# Fitting an antibody to a TriTu family immunity protein

A glutamate on one of the target's loops reaches into the antibody's heavy chain, where a lysine, a serine and the backbone meet it. The target is a TriTu family immunity protein from Betaproteobacteria, and the binder is an antibody Fv.

Target sequence: MRLTESEPSANPSARLDVDAPTAMGRITVWESGDYDAEAIDLQTERSLYTDRGTLREGEEMSKKFSPFFEALGVA

Starting design: VH: QVQLKQSGPGLVQPSQSLSITCTVSGFELNEVSTHWVRQSPGKGLEWLGVIAAKGVTEYNTPFTSRLSINKDNSKSQVFFKMNSLQSNDTAIYYCARKEEPLGSYLAYWGQGTLVTVSA VL: DILLTQSPVILSVSPGERVSFSCRASQSISNELHWYQQRTNGSPRLLIKYASRLEDGIPSRFSGSGSGTDFTLSINSVESEDIADYYCQQSKSNSFTFGAGTKLELK

The predicted pose of the binder on its target:
Amino acid sequence: MRLTESEPSANPSARLDVDAPTAMGRITVWESGDYDAEAIDLQTERSLYTDRGTLREGEEMSKKFSPFFEALGVA
Amino acid sequence: QVQLKQSGPGLVQPSQSLSITCTVSGFELNEVSTHWVRQSPGKGLEWLGVIAAKGVTEYNTPFTSRLSINKDNSKSQVFFKMNSLQSNDTAIYYCARKEEPLGSYLAYWGQGTLVTVSA
Amino acid sequence: DILLTQSPVILSVSPGERVSFSCRASQSISNELHWYQQRTNGSPRLLIKYASRLEDGIPSRFSGSGSGTDFTLSINSVESEDIADYYCQQSKSNSFTFGAGTKLELK
Repeated sequence: MRLTESEPSANPSARLDVDAPTAMGRITVWESGDYDAEAIDLQTERSLYTDRGTLREGEEMSKKFSPFFEALGVA
Repeated sequence: QVQLKQSGPGLVQPSQSLSITCTVSGFELNEVSTHWVRQSPGKGLEWLGVIAAKGVTEYNTPFTSRLSINKDNSKSQVFFKMNSLQSNDTAIYYCARKEEPLGSYLAYWGQGTLVTVSA
Repeated sequence: DILLTQSPVILSVSPGERVSFSCRASQSISNELHWYQQRTNGSPRLLIKYASRLEDGIPSRFSGSGSGTDFTLSINSVESEDIADYYCQQSKSNSFTFGAGTKLELK
């Protein structure tokens, strides 16, 4: 897994890139609470998972993104 | 800079085959998929199929029996072939690609190839 | 296949007016809806991705909204360069489909 943070701005973000043997995925979360999560199959490039929205205050990210990691076969 | 350039327009007789070459620059074909879309007066924009970076192909169901997409990564070329053309296959044919592997939208498009099937 | 229905077929507005384009999906597609502009003799140009994300280089007068089945593209102050056809595309299915388009013209 590789974590990357954006440069300072009005709404900075953090990005997690996940590489699995047959899939890849990315989660991006902004300071505003907006998020984007996507995963694809590396052979076919078909979508395995997609979700976008805004995190609610107090929402636990590990629970929120459990389906993303399951789609990649790493959870 | 990303560019996709298509071979020129074509006149095709009924039941014959169509071949279009999409030559790319500014990226490598083994890094991202290449999609094909056509635009006709009768059906508008139609997704035809894709060749993945790793070479796996997928075709839209109506075209599976007559569409073939191949590529040569070293020449930066994607080859589109469709057999058994009829008059309703008259359209502008485009090659296109996603902005990145994870995107689900087509950010870069070729200039289009007008294909006319004579009546 | 997921059907996308765009309405109206033609929009006629005066320069500077706000205009809205409608795209309705035959089933929920969450936010997997993208908008394109196509000028005469041009290729499609990506405007909005994932219902509301503006593509880099697109003027801020363009915006998108919606989720589920009902989606809207808006131009808050139409300019003459906005004369074009506008298409929605869904990616909920890996077999992409497009709407039939809405033509924008100026009065």

Every structure and every shift in binding described here is computed, and none has been checked by experiment. Binder residues carry H: or L: for the heavy or light chain and are numbered sequentially along each chain, while target residues have no prefix. Each trial mutates the parent, the best design so far.

## Trial 1: H:E100W

H:E100, in CDR-H3, forms a salt bridge with R26. Does H:E100W leave binding unchanged?

Result: No, predicted binding goes down, and the parent stays. The variant cannot be placed reliably on the target, so its contacts are unknown. Losing the negative charge opposite R26 is a plausible cause.

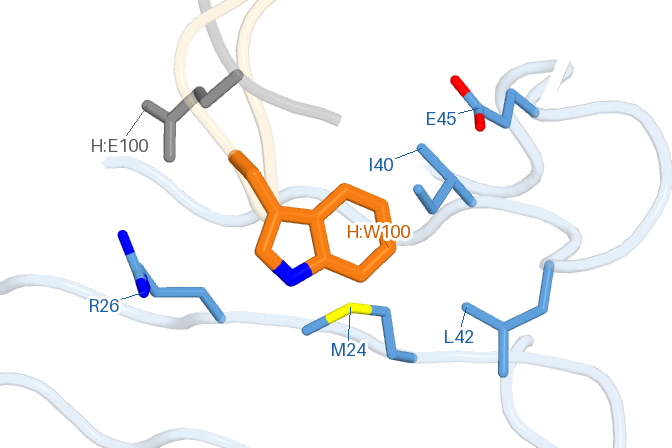
H:E100W near M24, R26, I40, L42 and E45, with the old side chain gray, the new one orange and target residues blue. In every panel, a dashed line is a polar contact in that particular model; the description keeps to bonds found in a majority of the models.

## Trial 2: L:N31T

L:N31, in CDR-L1, rests against R52. Does L:N31T favor or disfavor binding?

Result: It is predicted to favor binding and is carried forward. Threonine only grazes R52, and L:Y50 loses a hydrogen bond to E38, so the contacts do not explain the gain.

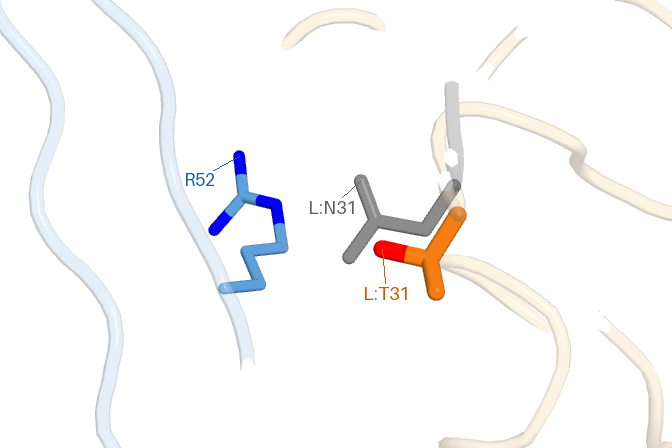
L:N31T beside the target's R52.

## Trial 3: H:E100D

Aspartate keeps the charge that pairs H:E100 with R26 but is one carbon shorter. What does H:E100D do to affinity?

Result: It raises predicted affinity, giving a new parent. The salt bridge survives, although the aspartate sits near the like-charged E38 and L:E32 loses its hydrogen bond to T50. A shorter acid may give up less freedom in holding R26.

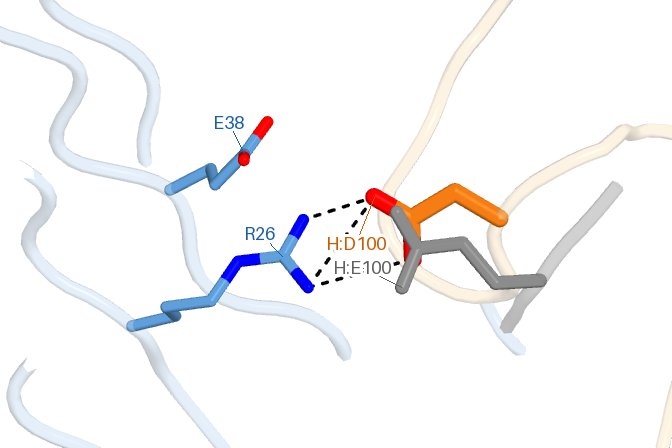
H:E100D with R26 and E38.

## Trial 4: L:S30R + L:N94D

L:S30, in CDR-L1, has no lasting target contact. L:N94, in CDR-L3, lies against R46 and hydrogen-bonds to the S47 backbone. Is L:S30R + L:N94D a gain or a loss?

Result: A predicted gain, and both mutations are kept. L:R30 hydrogen-bonds to the T50 backbone, L:D94 preserves the asparagine's contacts, and H:D100 is no longer close to E38. The new bond or the acid near R46 could help, but their shares cannot be separated.

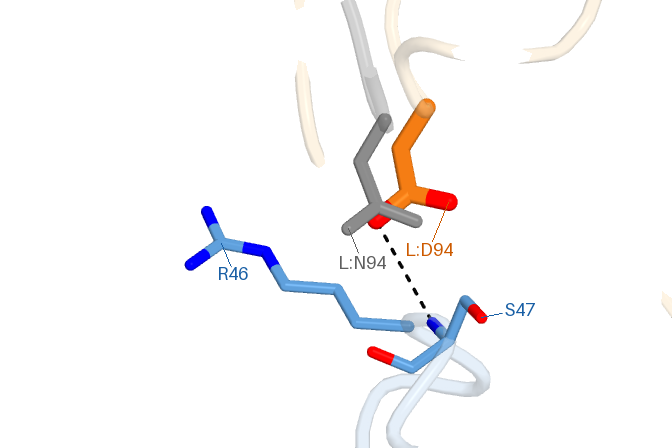
L:N94D with R46 and S47.

## Trial 5: L:Y50Q + L:D94W

L:Y50, in CDR-L2, leans on R52 and hydrogen-bonds to it, while L:D94 meets R46 and the S47 backbone. Does L:Y50Q + L:D94W damage the interface?

Result: Yes, binding is expected to suffer badly, and the pair is dropped. Glutamine only brushes E38 and R52, and tryptophan lies against E45 and R46 without the S47 bond. L:E32 also loses the salt bridge it now makes to R52 in the parent. These polar losses probably outweigh fresh packing by L:T31 and L:E32.

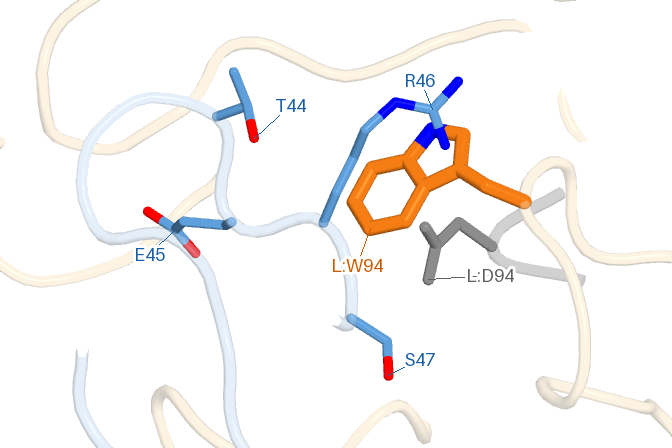
L:D94W beside T44, E45, R46 and S47.

## Trial 6: L:T31E + L:E32Y

In CDR-L1, L:T31 hardly reaches R52, whereas L:E32 presses against it in a salt bridge. Does L:T31E + L:E32Y leave binding unchanged?

Result: No, computed binding falls sharply, so the parent stands. L:E31 touches R52 without a salt bridge, L:Y32 skims E38 and T50, and L:Y50 lets go of R52. Contacts shift in CDR-H3 too. An acid one position along apparently cannot replace the original pairing.

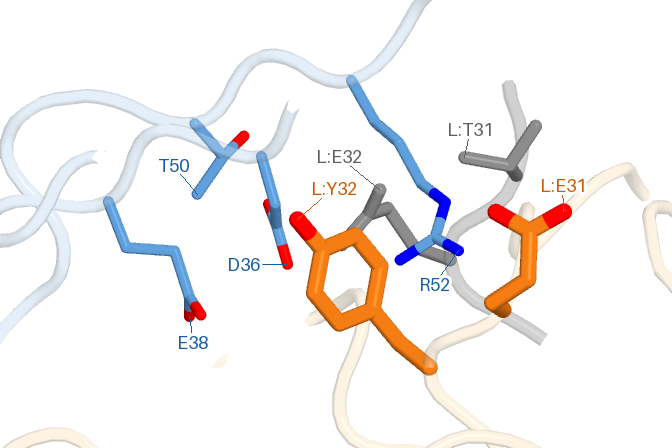
L:T31E + L:E32Y with D36, E38, T50 and R52.

## Trial 7: L:I29V

L:I29, in CDR-L1, makes no consistent contact with the target. Does L:I29V favor or disfavor binding?

Result: Neither, by prediction, and the parent is retained. Valine also stays off the target, which probably makes the missing methyl group unimportant.

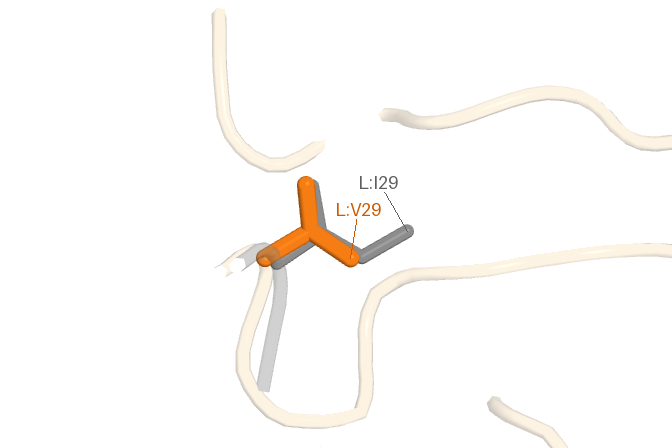
L:I29V, with no target residue near enough to draw.

## Trial 8: L:E32D + L:Y50R

L:E32 and L:Y50 both lie against R52, with a salt bridge and a hydrogen bond respectively. What does L:E32D + L:Y50R do to affinity?

Result: It greatly lowers modelled affinity, and neither mutation is kept. L:R50 bridges to D36 and E38 and still touches R52, while L:D32 hydrogen-bonds to T50 instead of pairing with R52. Leaving R52 with a positive neighbor and without its acidic partner may cost more than the new bridges return.

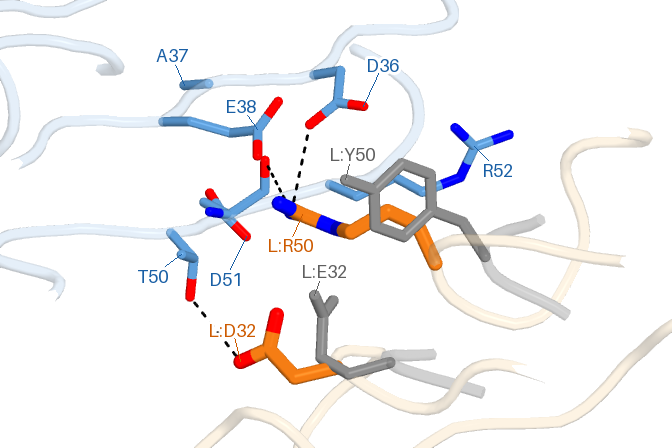
L:E32D + L:Y50R among D36, E38, T50 and R52.

## Trial 9: L:R53K

L:R53, in CDR-L2, rests on W30 and forms a salt bridge with D36, close to the like-charged R52. Is L:R53K a gain or a loss?

Result: A predicted loss, so arginine stays. Lysine keeps the bridge and avoids R52 but gives up W30, and L:R30 loses its bond to T50. Charge alone seems insufficient: arginine's flat guanidinium group probably suits the tryptophan ring better.

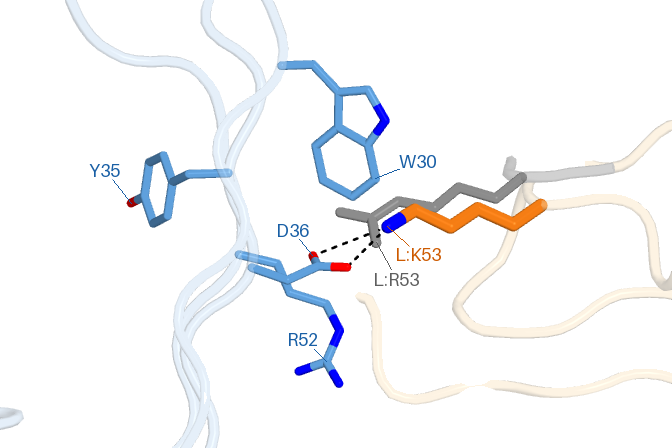
L:R53K with W30, Y35, D36 and R52.

## Trial 10: H:A52T + H:A107L

H:A52, in CDR-H2, sits against E45, and H:A107, in CDR-H3, has no regular target partner. Does H:A52T + H:A107L damage the interface?

Result: No, binding is expected to benefit, and this becomes the parent. Threonine hydrogen-bonds to the Q43 backbone and fits against T44 and E45, though the bond from L:R30 to T50 disappears. H:L107 stays off the target. Threonine's closer fit to the loop is the visible explanation, but leucine could contribute indirectly.

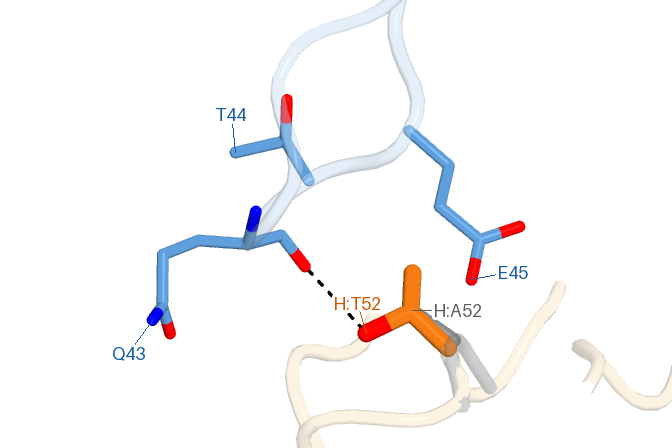
H:A52T beside Q43, T44 and E45.

## Trial 11: H:V32Y + L:K92I

H:V32, in CDR-H1, just brushes E45, while L:K92, in CDR-L3, has no persistent contact. Does H:V32Y + L:K92I leave binding unchanged?

Result: Yes, predicted binding is about the same, and the parent remains. Neither new side chain engages the target steadily, which may be why such different chemistry is tolerated.

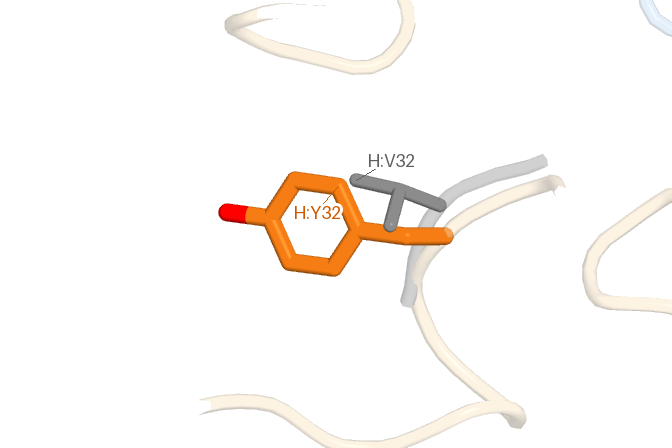
H:V32Y, with no target residue close enough to show.

## Trial 12: H:D100P + H:G103F

In CDR-H3, H:D100 pairs with R26 and H:G103 lightly touches it. Does H:D100P + H:G103F favor or disfavor binding?

Result: It strongly disfavors predicted binding and is discarded. No dependable arrangement of the complex emerges. Proline removes the acid and restricts the backbone, while phenylalanine adds bulk where there was no side chain, so either could be responsible.

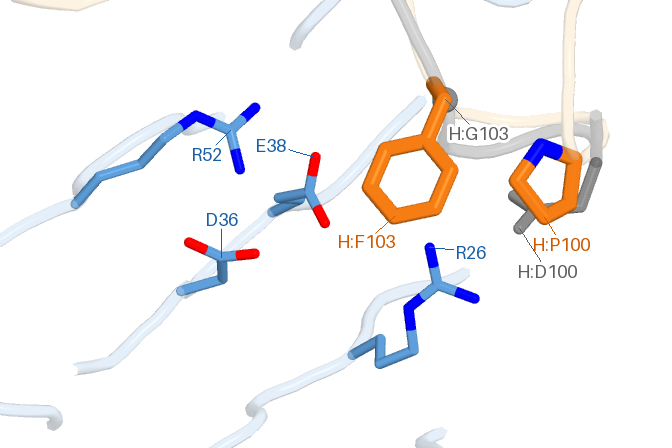
H:D100P + H:G103F laid onto the parent's pose, with R26, D36, E38 and R52.

## Trial 13: H:L102G + L:R53F

H:L102, in CDR-H3, nestles among G25, R26, E38, A39 and I40 on the target's strands. L:R53 meets W30 and D36. What does H:L102G + L:R53F do to affinity?

Result: It lowers computed affinity steeply, and the parent stays. The binder's placement is too uncertain to read contacts from. Glycine cannot supply leucine's packing and phenylalanine cannot form a salt bridge, so both mutations are suspects.

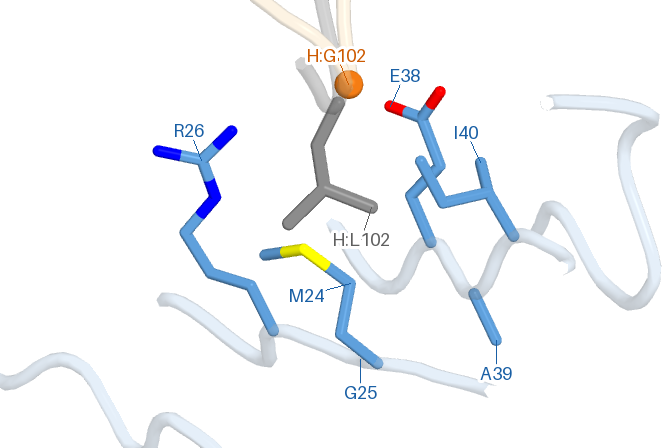
H:L102G with M24, G25, R26, E38, A39 and I40.

## Trial 14: L:S52T

L:S52 lies in CDR-L2 without a stable target contact. Is L:S52T a gain or a loss?

Result: The prediction is a wash, and the mutation is not kept. Threonine finds no partner either, so its extra methyl group probably adds nothing to the interface.

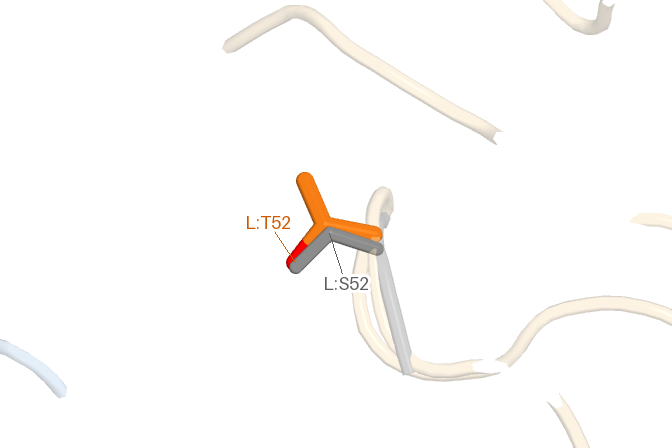
L:S52T, with no target residue within drawing range.

## Trial 15: H:S104K

H:S104, in CDR-H3, makes glancing contact with R52. Does H:S104K damage the interface?

Result: No, modelled binding holds, and the parent is unchanged. Lysine skims E38, I40, E45, S47 and R52 without forming a salt bridge. Merely bringing a positive charge near acids seems to earn little.

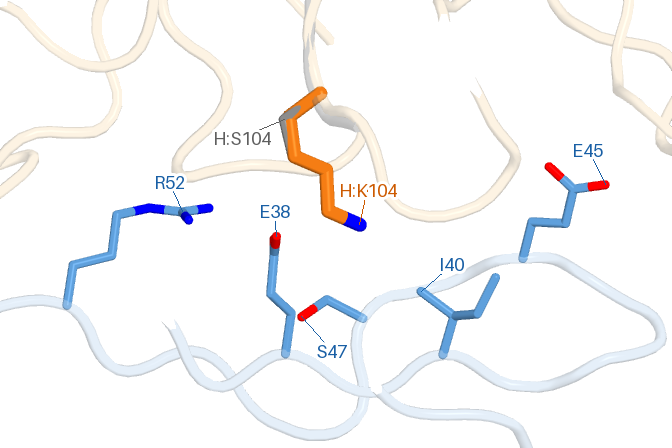
H:S104K among E38, I40, E45, S47 and R52.

## Trial 16: H:K98N + L:Y50D

H:K98, in CDR-H3, forms a salt bridge with E45. In this parent, L:Y50 lies against R52 and hydrogen-bonds to both it and E38. Does H:K98N + L:Y50D leave binding unchanged?

Result: No, predicted binding drops far, and the pair is rejected. The model yields no trustworthy complex. Asparagine cannot balance the charge on E45, and aspartate may be repelled by D36 and E38, but neither effect is isolated.

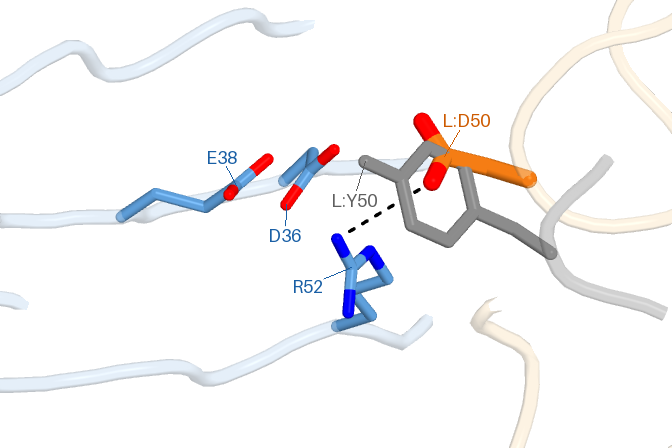
L:Y50D with D36, E38 and R52.

## Trial 17: L:Y50R

Here L:Y50, the partner of E38 and R52, changes alone. Does L:Y50R favor or disfavor binding?

Result: It heavily disfavors computed binding, so tyrosine stays. Arginine bridges to D36 and E38 and makes a backbone hydrogen bond with R52, but L:E32 loses its hold on R52 and L:D94 its bond to S47. The new bridges seem to come at the expense of the surrounding network, and this mutation alone could account for trial 8.

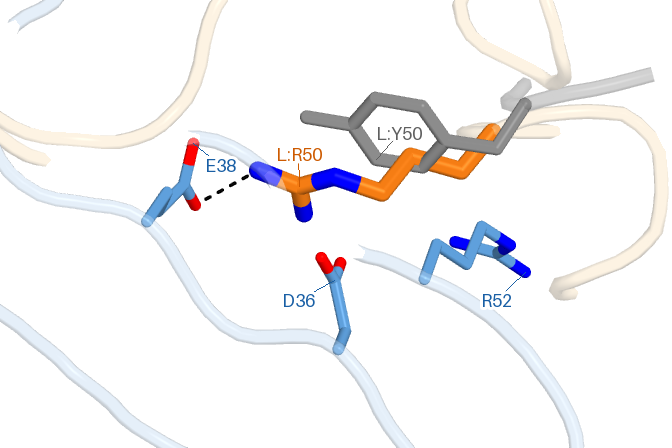
L:Y50R with D36, E38 and R52.

## Trial 18: H:L102V + L:E32D

H:L102 covers G25, R26 and E38 through I40, while L:E32 lies along R52 in a salt bridge. What does shortening both, in H:L102V + L:E32D, do to affinity?

Result: It lowers predicted affinity, and the parent stands. Valine reaches M24, R26 and I40 but leaves G25, E38 and A39. Aspartate keeps the bridge without the packing. Although L:R53 settles against D36, reduced reach at either mutated position probably loosens the fit.

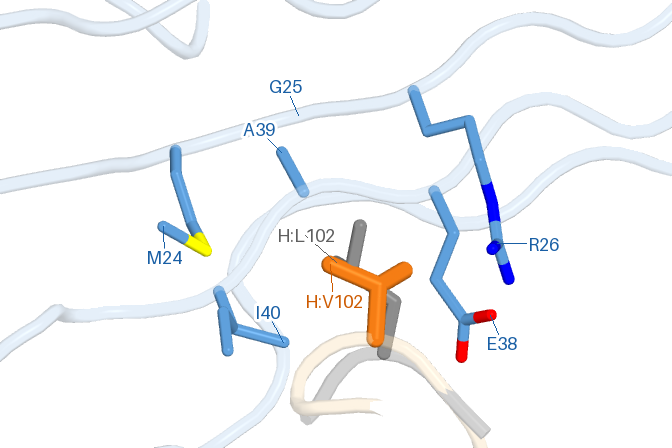
H:L102V with M24, G25, R26, E38, A39 and I40.

## The final design

The best design comes from trial 10 and carries H:A52T + H:E100D + H:A107L + L:S30R + L:N31T + L:N94D. It is predicted to bind far better than the start, and its interface is modelled with confidence.

Final sequence: VH: QVQLKQSGPGLVQPSQSLSITCTVSGFELNEVSTHWVRQSPGKGLEWLGVITAKGVTEYNTPFTSRLSINKDNSKSQVFFKMNSLQSNDTAIYYCARKEDPLGSYLLYWGQGTLVTVSA VL: DILLTQSPVILSVSPGERVSFSCRASQSIRTELHWYQQRTNGSPRLLIKYASRLEDGIPSRFSGSGSGTDFTLSINSVESEDIADYYCQQSKSDSFTFGAGTKLELK

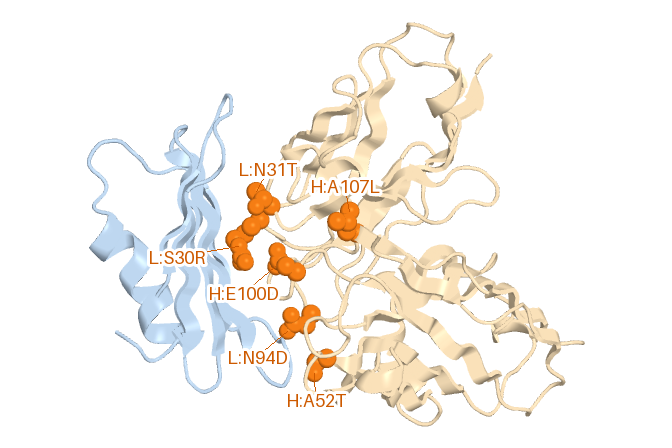
The whole final complex, with the target pale blue, the binder pale orange and the side chains that differ from the start as orange spheres.

## What this target wants from a binder

Along the target's loop from Q43 to S47, the predictions favor polar partners and complementary charges. H:K98, H:S33 and the H:A53 backbone surround E45, and H:E58 pairs with R46. H:T52 and L:D94 hydrogen-bond to the loop's backbone, though each arrives alongside another mutation and cannot take sole credit.

On the strands, they favor an acid facing R26, with H:D100 preferred to glutamate, and a hydrophobic side chain with the reach of H:L102. R52 is best served by the long acid L:E32 together with L:Y50, whose ring and hydroxyl offer packing and hydrogen bonds. Nearby, L:T31 is preferred to asparagine for reasons the contacts leave unclear. L:R53 suits W30 and D36 better than lysine does.

The predictions argue against tryptophan in place of the acid facing R26, and against arginine in place of L:Y50, however attractive its salt bridges look. Paired mutations also caution against shrinking H:L102, replacing L:E32 or neutralizing H:K98. Changes confined to positions with little or no target contact make little predicted difference.